Designing a minibinder against Trichomonas vaginalis profilin

The target is profilin from Trichomonas vaginalis: MSAPTIETVKQSNPDWQNFVLFTEDGTNLLSTTEVKPEEITTWLGLFKDFDETIKAGLTYDGVHYHVHRFYDGLLYGRADPNIKKTNGFCLIKSQRSAEKKPIVLLFTFDLPATTARLVPAANKYLESVKEQFQ

The starting minibinder is: EYYRIMAFKYKDYYFWVNFYGNNIYISVSKDDSSKVIKKMSLEELYKFIKEKKIKKKDLSINLKDVLYEYYGY

Co-folded model of the target and the binder:
Amino acid sequence: MSAPTIETVKQSNPDWQNFVLFTEDGTNLLSTTEVKPEEITTWLGLFKDFDETIKAGLTYDGVHYHVHRFYDGLLYGRADPNIKKTNGFCLIKSQRSAEKKPIVLLFTFDLPATTARLVPAANKYLESVKEQFQ
Amino acid sequence: EYYRIMAFKYKDYYFWVNFYGNNIYISVSKDDSSKVIKKMSLEELYKFIKEKKIKKKDLSINLKDVLYEYYGY
């Protein structure tokens, strides 16, 4: 069974604007935009400390996002009001089988899509495909 | 895809947020019955919350996220 492609991920998740799939060790698995290794390292660091993450926010593809919710392996929020009020992000980490590093998903979206619908759907999708990636 | 979440309870009434794709509507049931007695738009619910002075702590996190996303609440 081959790993998902950008096209099949988009077909399964039509509300996602952009996405990045990567491993906890910093490997870029799949992305709709150019992503530097330094960005992946920064995003991985956002899971560590509530206060530091709230202060830092998340920057992706030139857009800065406020982190609104911080949970173990799950962050989400929206862009600054002065840039784009409705644009949102979600960052999800999921454990995989013992021989594989945890996988991480970053995706962005706009209204009318909402975190209340997209976050559970994204988690379900990630759980269904996570073992198909190296 | 249809998906619904509990929004909050007000007196004997339970308020639910319903998602059908990107469409959002509110349904209201009495007590813990699943029988819908009223439907509302999201905007009507937001006005109701403000009018009845329902506190943020009494709203579900998912409803607060939706209100934040749509109205900056």

All structures and outcomes here are computed rather than measured, with each mutation's effect inferred from a prediction of the interface.

Problem: The binder's Phe19, on strand 2, rests against profilin's Ala116 and Arg117. Its loop residue Asn22 hydrogen bonds to the target's Asp15 and Arg117 and touches Pro112. What does Phe19Leu/Asn22Asp do?

Solution: The variant ranks lower than the starting design, which remains the parent sequence for further mutations. No reliable binding pose emerges. Leucine may cover less surface, and aspartate may be repelled by the target's Asp15.

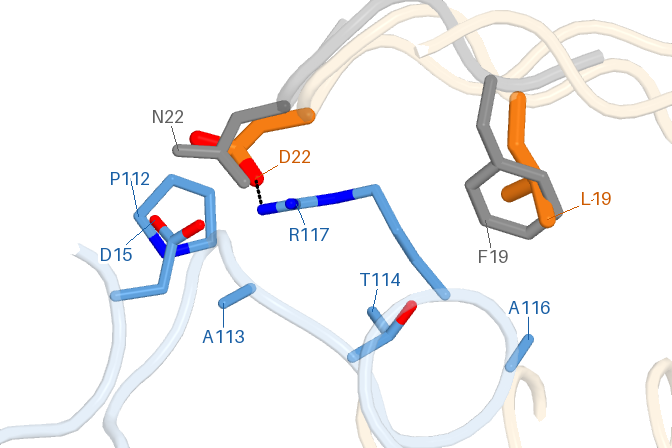
Phe19Leu/Asn22Asp near profilin's Asp15, Pro112, Ala116 and Arg117, with old side chains gray, new ones orange and target residues blue. These views use one predicted model apiece and draw its polar contacts as dashes; the text follows the consensus of the predictions, so the two can differ.

Problem: On helix 2, the binder's Asp65 forms a salt bridge with profilin's Arg69 and hydrogen bonds to its His68 and Tyr76. How does Phe19Gln/Asp65Glu fare, which also replaces the ring lying on the target's Ala116 and Arg117?

Solution: It is expected to be a much weaker binder, and its placement is uncertain. Glutamate keeps the charge but may overshoot its partners, while glutamine offers little nonpolar surface. Either could be responsible.

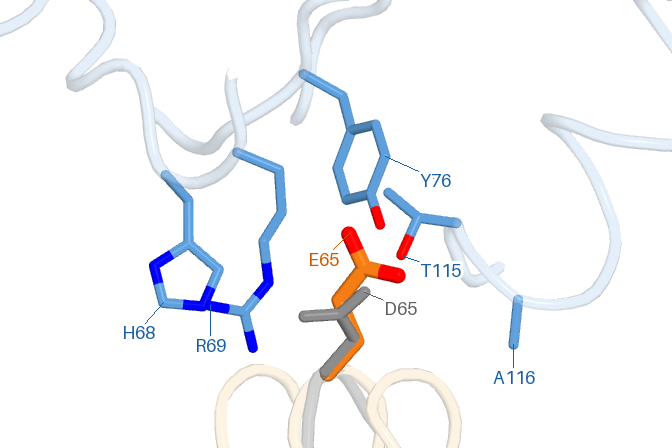
Asp65Glu overlaid on the parent's pose, near profilin's His68, Arg69 and Tyr76.

Problem: The binder's Val66 grazes profilin's Thr114 and Ala116. Further along helix 2, Glu69 lies against the target's Thr114, pairs with its Arg78 and hydrogen bonds to the backbone and side chain of its Thr115. What follows from Val66Thr/Glu69Ser?

Solution: The modelled interface deteriorates sharply, leaving no dependable pose. Serine is probably too short to make the glutamate's bonds, though the added polarity of threonine may also matter.

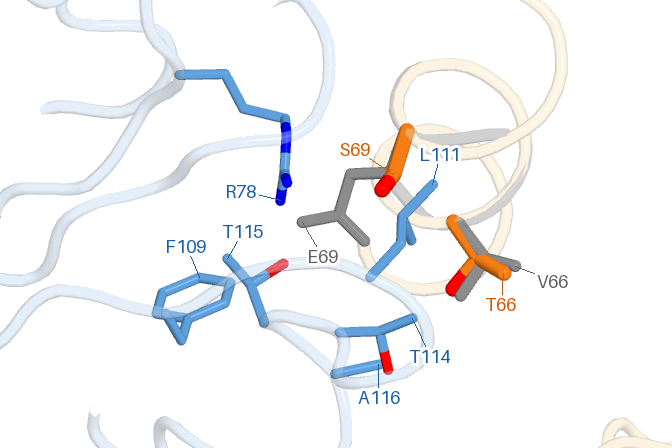
Val66Thr/Glu69Ser laid onto the parent's pose, beside profilin's Arg78, Thr114, Thr115 and Ala116.

Problem: The binder's Tyr70 sits on profilin's Leu111 and Thr114 and hydrogen bonds to the backbone of its Pro112. What if Glu69Asp/Tyr70Pro replaces this ring and shortens the acid that reaches the target's Thr115?

Solution: The pair is predicted to be strongly deleterious. The new contacts cannot be trusted, but proline lacks both the aromatic ring and the backbone NH a helix needs, and aspartate may fall short of its partner.

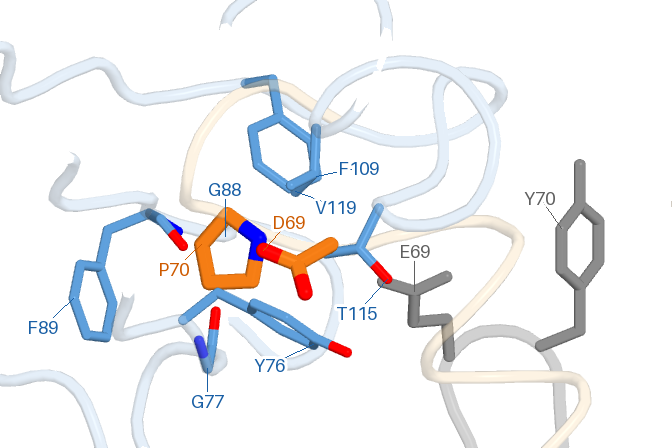
Glu69Asp/Tyr70Pro superimposed on the parent's pose, with profilin's Tyr76, Phe109 and Thr115.

Problem: Earlier in helix 2, the binder's Asn62 touches profilin's Ala116, and its Lys64 lies close to profilin's Arg69, which is also positive. What is the effect of Asn62Gln/Lys64Gln?

Solution: The modelled interface improves greatly, and this variant becomes the parent sequence. Gln64 hydrogen bonds to the target's Arg69, while Gln62 only brushes Ala116. A neutral amide can accept a hydrogen bond from arginine where lysine would repel it. That exchange is the likeliest source of the gain, although the mutations are not tested separately.

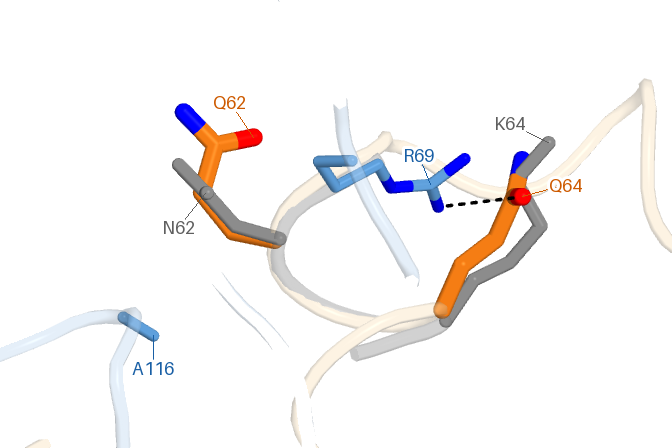
Asn62Gln/Lys64Gln beside profilin's Arg69 and Ala116.

Problem: In this parent, Tyr3 on strand 1 hydrogen bonds to the backbone of profilin's Ala116 and leans on its Arg117. The binder's Glu69 still holds the target's Thr115, and its backbone bonds to the target's Arg78. How does Tyr3Lys/Glu69Ser compare?

Solution: It ranks far lower and has no well-defined pose. Serine again seems unable to stand in for glutamate, and lysine could bring a positive charge too near the target's Arg117.

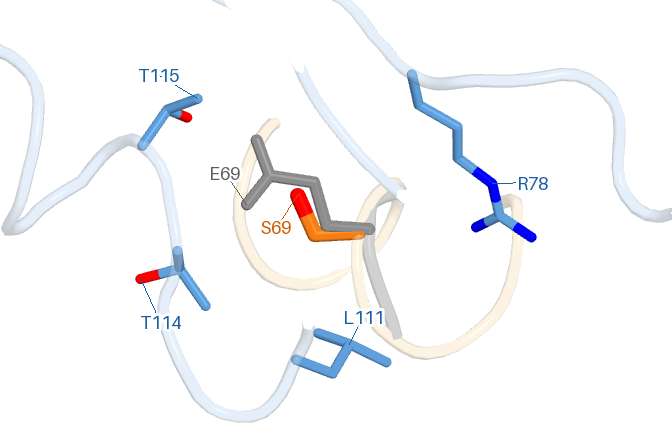
Glu69Ser overlaid on the parent's pose, near profilin's Arg78, Thr114 and Thr115.

Problem: The binder's Asn22 links profilin's Asp15 and Arg117 through hydrogen bonds, and its Ile61 packs against profilin's Arg69. What happens with Asn22Asp/Ile61Leu?

Solution: The variant underperforms in silico. Asp22 gains a salt bridge to the target's Arg117 but sits near the negative Asp15, and Leu61 only skims the target's Arg69 and Tyr71. The binder's Tyr68 adds a hydrogen bond to the backbone of profilin's Arg78. Repulsion and looser packing plausibly outweigh these gains: between an acid and a base, a neutral amide can suit both.

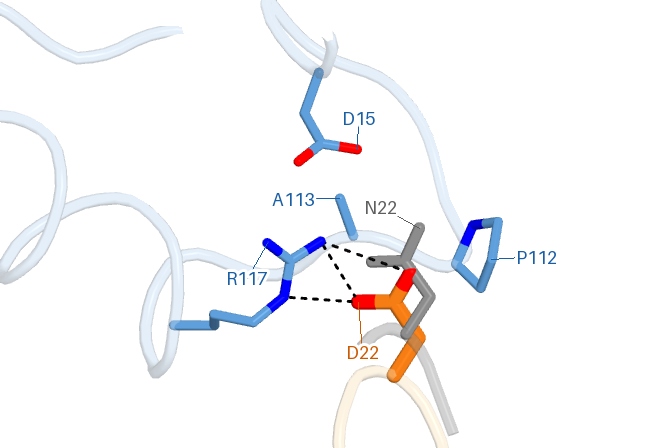
Asn22Asp with profilin's Asp15, Pro112 and Arg117.

Problem: The binder's Asp65 engages profilin's Arg69 and Tyr76, and its Glu69 bonds to profilin's Thr115. What does Asp65Glu/Glu69Ala do?

Solution: A much weaker binder is expected, with no settled position on the target. Alanine's methyl group cannot hydrogen bond, and a longer acid about one helical turn away apparently does not compensate.

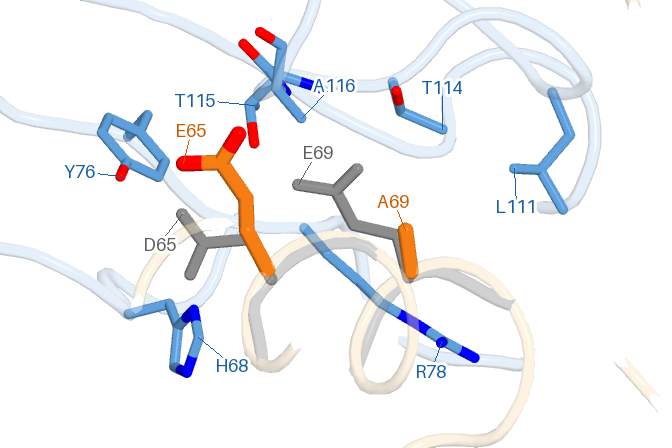
Asp65Glu/Glu69Ala laid onto the parent's pose, near profilin's His68, Tyr76, Arg78 and Thr115.

Problem: The binder's Tyr68 lies against profilin's His68 and Arg78, while its Glu69 meets profilin's Thr114 and Thr115. Where does Tyr68Asp/Glu69Leu rank?

Solution: It ranks far lower than the parent sequence. The pose is too uncertain to interpret, but losing an aromatic surface and a hydrogen-bonding carboxylate together probably leaves this end of the helix with little grip.

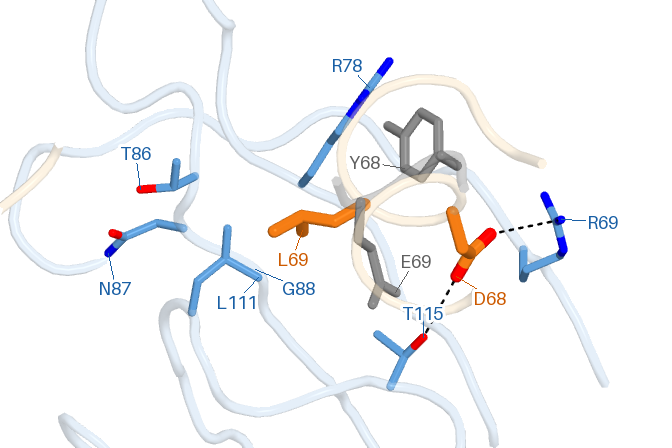
Tyr68Asp/Glu69Leu with profilin's Arg69, Arg78, Leu111 and Thr115.

Problem: Ile24, on the binder's strand 3, makes only glancing contact with profilin's Thr114. What comes of Ile24Leu/Asp65Met, which also replaces the acid facing the target's Arg69 and Tyr76?

Solution: The change is predicted to be highly deleterious, and no convincing pose is found. Methionine cannot form a salt bridge, making it the likelier cause, though leucine could also disturb the binder's own packing.

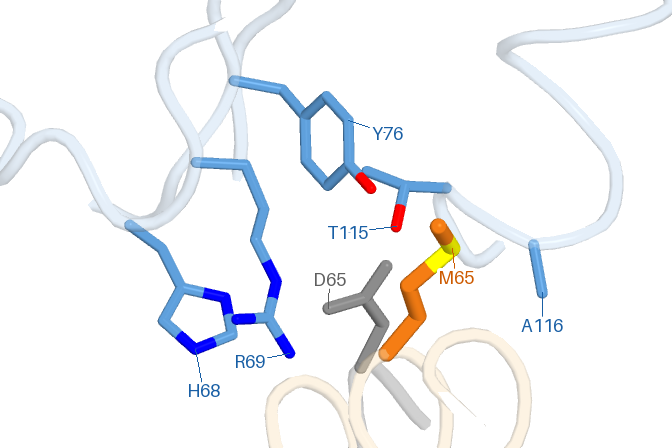
Asp65Met superimposed on the parent's pose, near profilin's His68, Arg69 and Tyr76.

Problem: The binder's Ile24 just reaches profilin's Thr114, and its Tyr70 covers profilin's Leu111 and Thr114. What if both become acids, in Ile24Asp/Tyr70Glu?

Solution: The variant underperforms badly in silico and cannot be placed reliably. A charge is costly to remove from water, so glutamate probably suits the target's nonpolar Leu111 poorly. Aspartate may also unsettle the binder's strand.

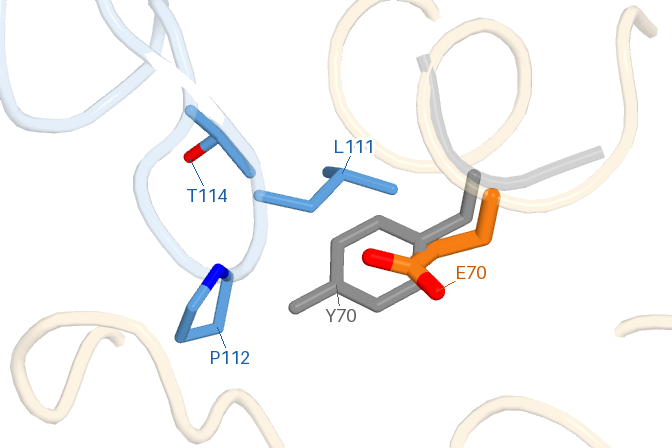
Tyr70Glu overlaid on the parent's pose, beside profilin's Leu111, Pro112 and Thr114.

Problem: The binder's Ile61 rests on profilin's Arg69, and its Glu69 contacts profilin's Arg78, Thr114 and Thr115. How does Ile61Val/Glu69Arg perform?

Solution: The modelled interface deteriorates severely, with no trustworthy contacts to inspect. Arginine puts a bulky, positive hydrogen bond donor in place of an acceptor near the target's Arg78, which probably matters more than trimming isoleucine to valine.

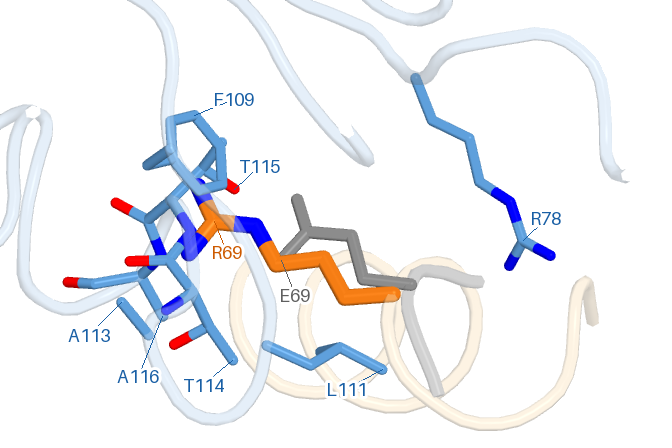
Glu69Arg laid onto the parent's pose, among profilin's Arg78, Phe109, Thr114 and Thr115.

Problem: The binder's Tyr3 contacts profilin's Ala116 and Arg117, and its Gln64 hydrogen bonds to profilin's Arg69. What does Tyr3Gln/Gln64Trp bring?

Solution: This variant is expected to be a weaker binder. Gln3 scarcely reaches the tyrosine's partners, and Trp64 lies against the target's Arg69 without the hydrogen bond. The binder's Gln62 settles onto profilin's Ala116, but that seems too little to offset the losses.

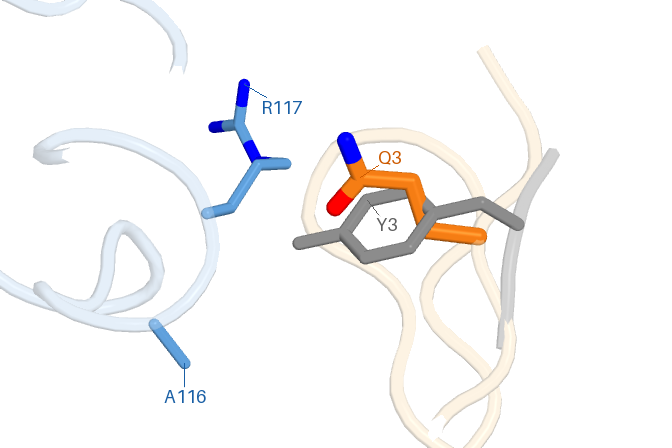
Tyr3Gln beside profilin's Ala116 and Arg117.

Problem: On the binder's strand 1, Tyr3 bonds to the backbone of profilin's Ala116 and leans on its Arg117, whereas Met6 has no consistent target contact. What is the result of Tyr3Met/Met6Pro?

Solution: It outperforms the parent sequence in silico and takes its place. Met3 keeps the packing against the target's Arg117 and gives up the hydrogen bond, suggesting that nonpolar contact matters more here. Pro6 has no lasting contact with profilin but might alter the strand's shape. The contacts alone do not explain the gain.

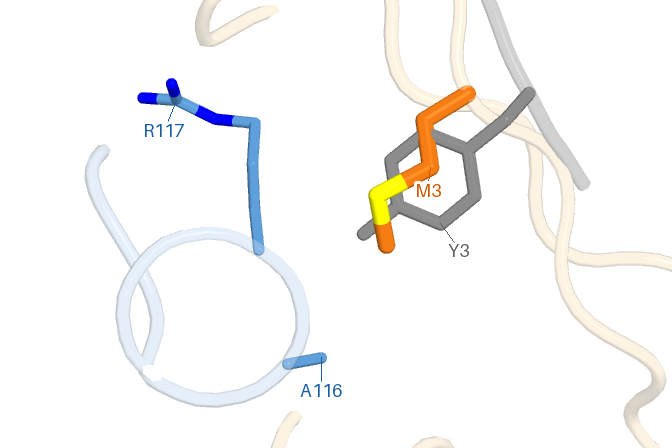
Tyr3Met beside profilin's Ala116 and Arg117.

Problem: The binder's Asn18, on strand 2, has no regular partner on profilin, and its Val66 lightly touches profilin's Thr114 and Ala116. How does Asn18Asp/Val66Ile fare?

Solution: The pair is predicted to be beneficial and is carried forward. Ile66 now packs against the target's Ala116, while Asp18 remains without a partner. Isoleucine's extra carbon plausibly fills a small gap, though an indirect contribution from the aspartate cannot be excluded.

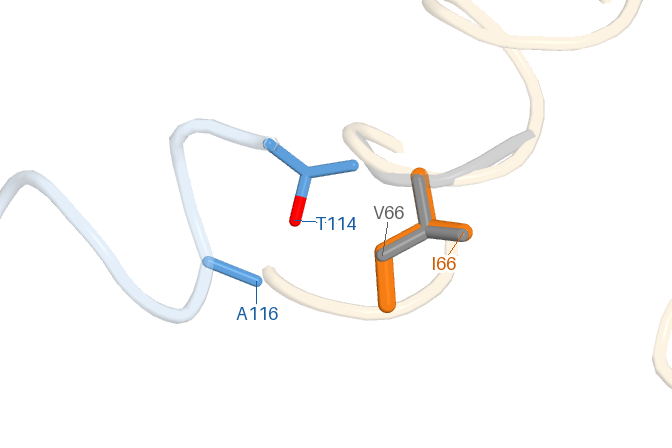
Val66Ile near profilin's Thr114 and Ala116.

Problem: The binder's Phe19 still covers profilin's Ala116 and Arg117, and its Glu69 still hydrogen bonds to profilin's Thr115. What happens with Phe19Tyr/Glu69Leu?

Solution: The variant ranks far lower, despite several new contacts. Tyr19 keeps the ring's packing and hydrogen bonds to the target's Thr114, which the binder's Ile66 now also touches. Leu69 rests against profilin's Phe109, Thr114 and Thr115, and the binder's backbone at positions 68 and 69 bonds to profilin's Arg78. The hydrogen bonds to Thr115 are gone, however. Their loss is the likeliest cause, since every variant that replaces Glu69 falls steeply.

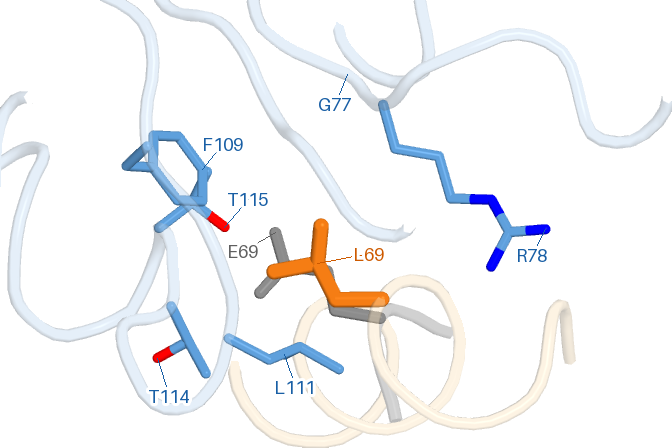
Glu69Leu among profilin's Arg78, Phe109, Thr114 and Thr115.

Problem: Neither Asp31, in a binder loop, nor Ile37, on strand 4, keeps any contact with profilin. What does Asp31Lys/Ile37Leu do?

Solution: It is predicted to be neutral, and the parent sequence stays. The new residues also lack stable target contacts, which probably explains why even a charge reversal is tolerated.

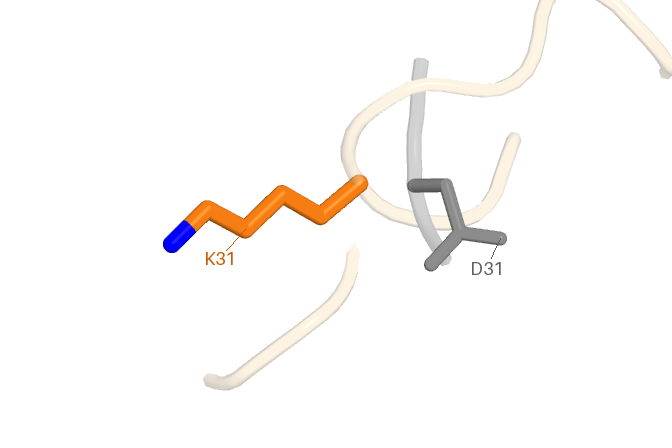
Asp31Lys, with no target residue close enough to draw.

Problem: Leu45 and Glu51 lie on the binder's helix 1, with no persistent target contact. How does Leu45Ala/Glu51Lys compare?

Solution: It ranks about the same and is not kept. Neither replacement engages profilin, so the binding face is presumably undisturbed.

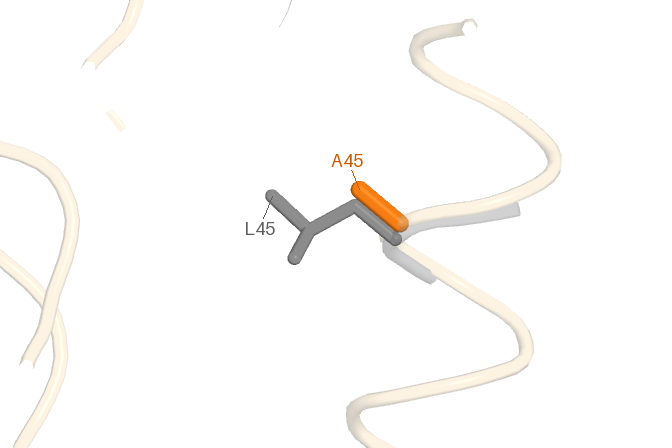
Leu45Ala, with no target residue near enough to show.

The best design overall carries Tyr3Met/Met6Pro/Asn18Asp/Asn62Gln/Lys64Gln/Val66Ile. It ranks far higher than the starting design, and its interface is confidently predicted.

Its sequence is: EYMRIPAFKYKDYYFWVDFYGNNIYISVSKDDSSKVIKKMSLEELYKFIKEKKIKKKDLSIQLQDILYEYYGY

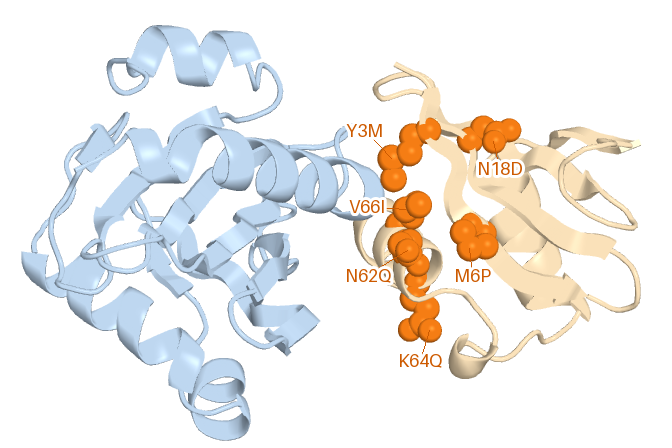
The final complex, with profilin pale blue, the binder pale orange and side chains that differ from the start as orange spheres.

The predictions favor a binder whose helix 2 presents two acids of particular lengths. Glu69 hydrogen bonds to the target's Thr115, and Asp65 meets the target's His68, Arg69 and Tyr76. Every variant that alters either ranks far lower, even when the charge is kept, although each carries a second mutation. Beside them, the preferred binder has aromatic Tyr68 against profilin's His68 and Arg78, and Tyr70 against its Leu111 and Thr114. It faces the target's Arg69 with nonpolar Ile61 and neutral, polar Gln64, and the target's Ala116 with Gln62 and Ile66.

Outside the helix, the predictions favor nonpolar packing on profilin's Arg117 from the binder's Met3 and Phe19, alongside a backbone hydrogen bond from its Gly21 and a neutral Asn22 between profilin's Asp15 and Arg117. They argue against a positive charge beside the target's Arg69, an acid beside its Asp15, and acids or proline in place of the helix 2 tyrosines at the interface. Above all, they disfavor trading the hydrogen bonds to profilin's Thr115 for extra nonpolar contact.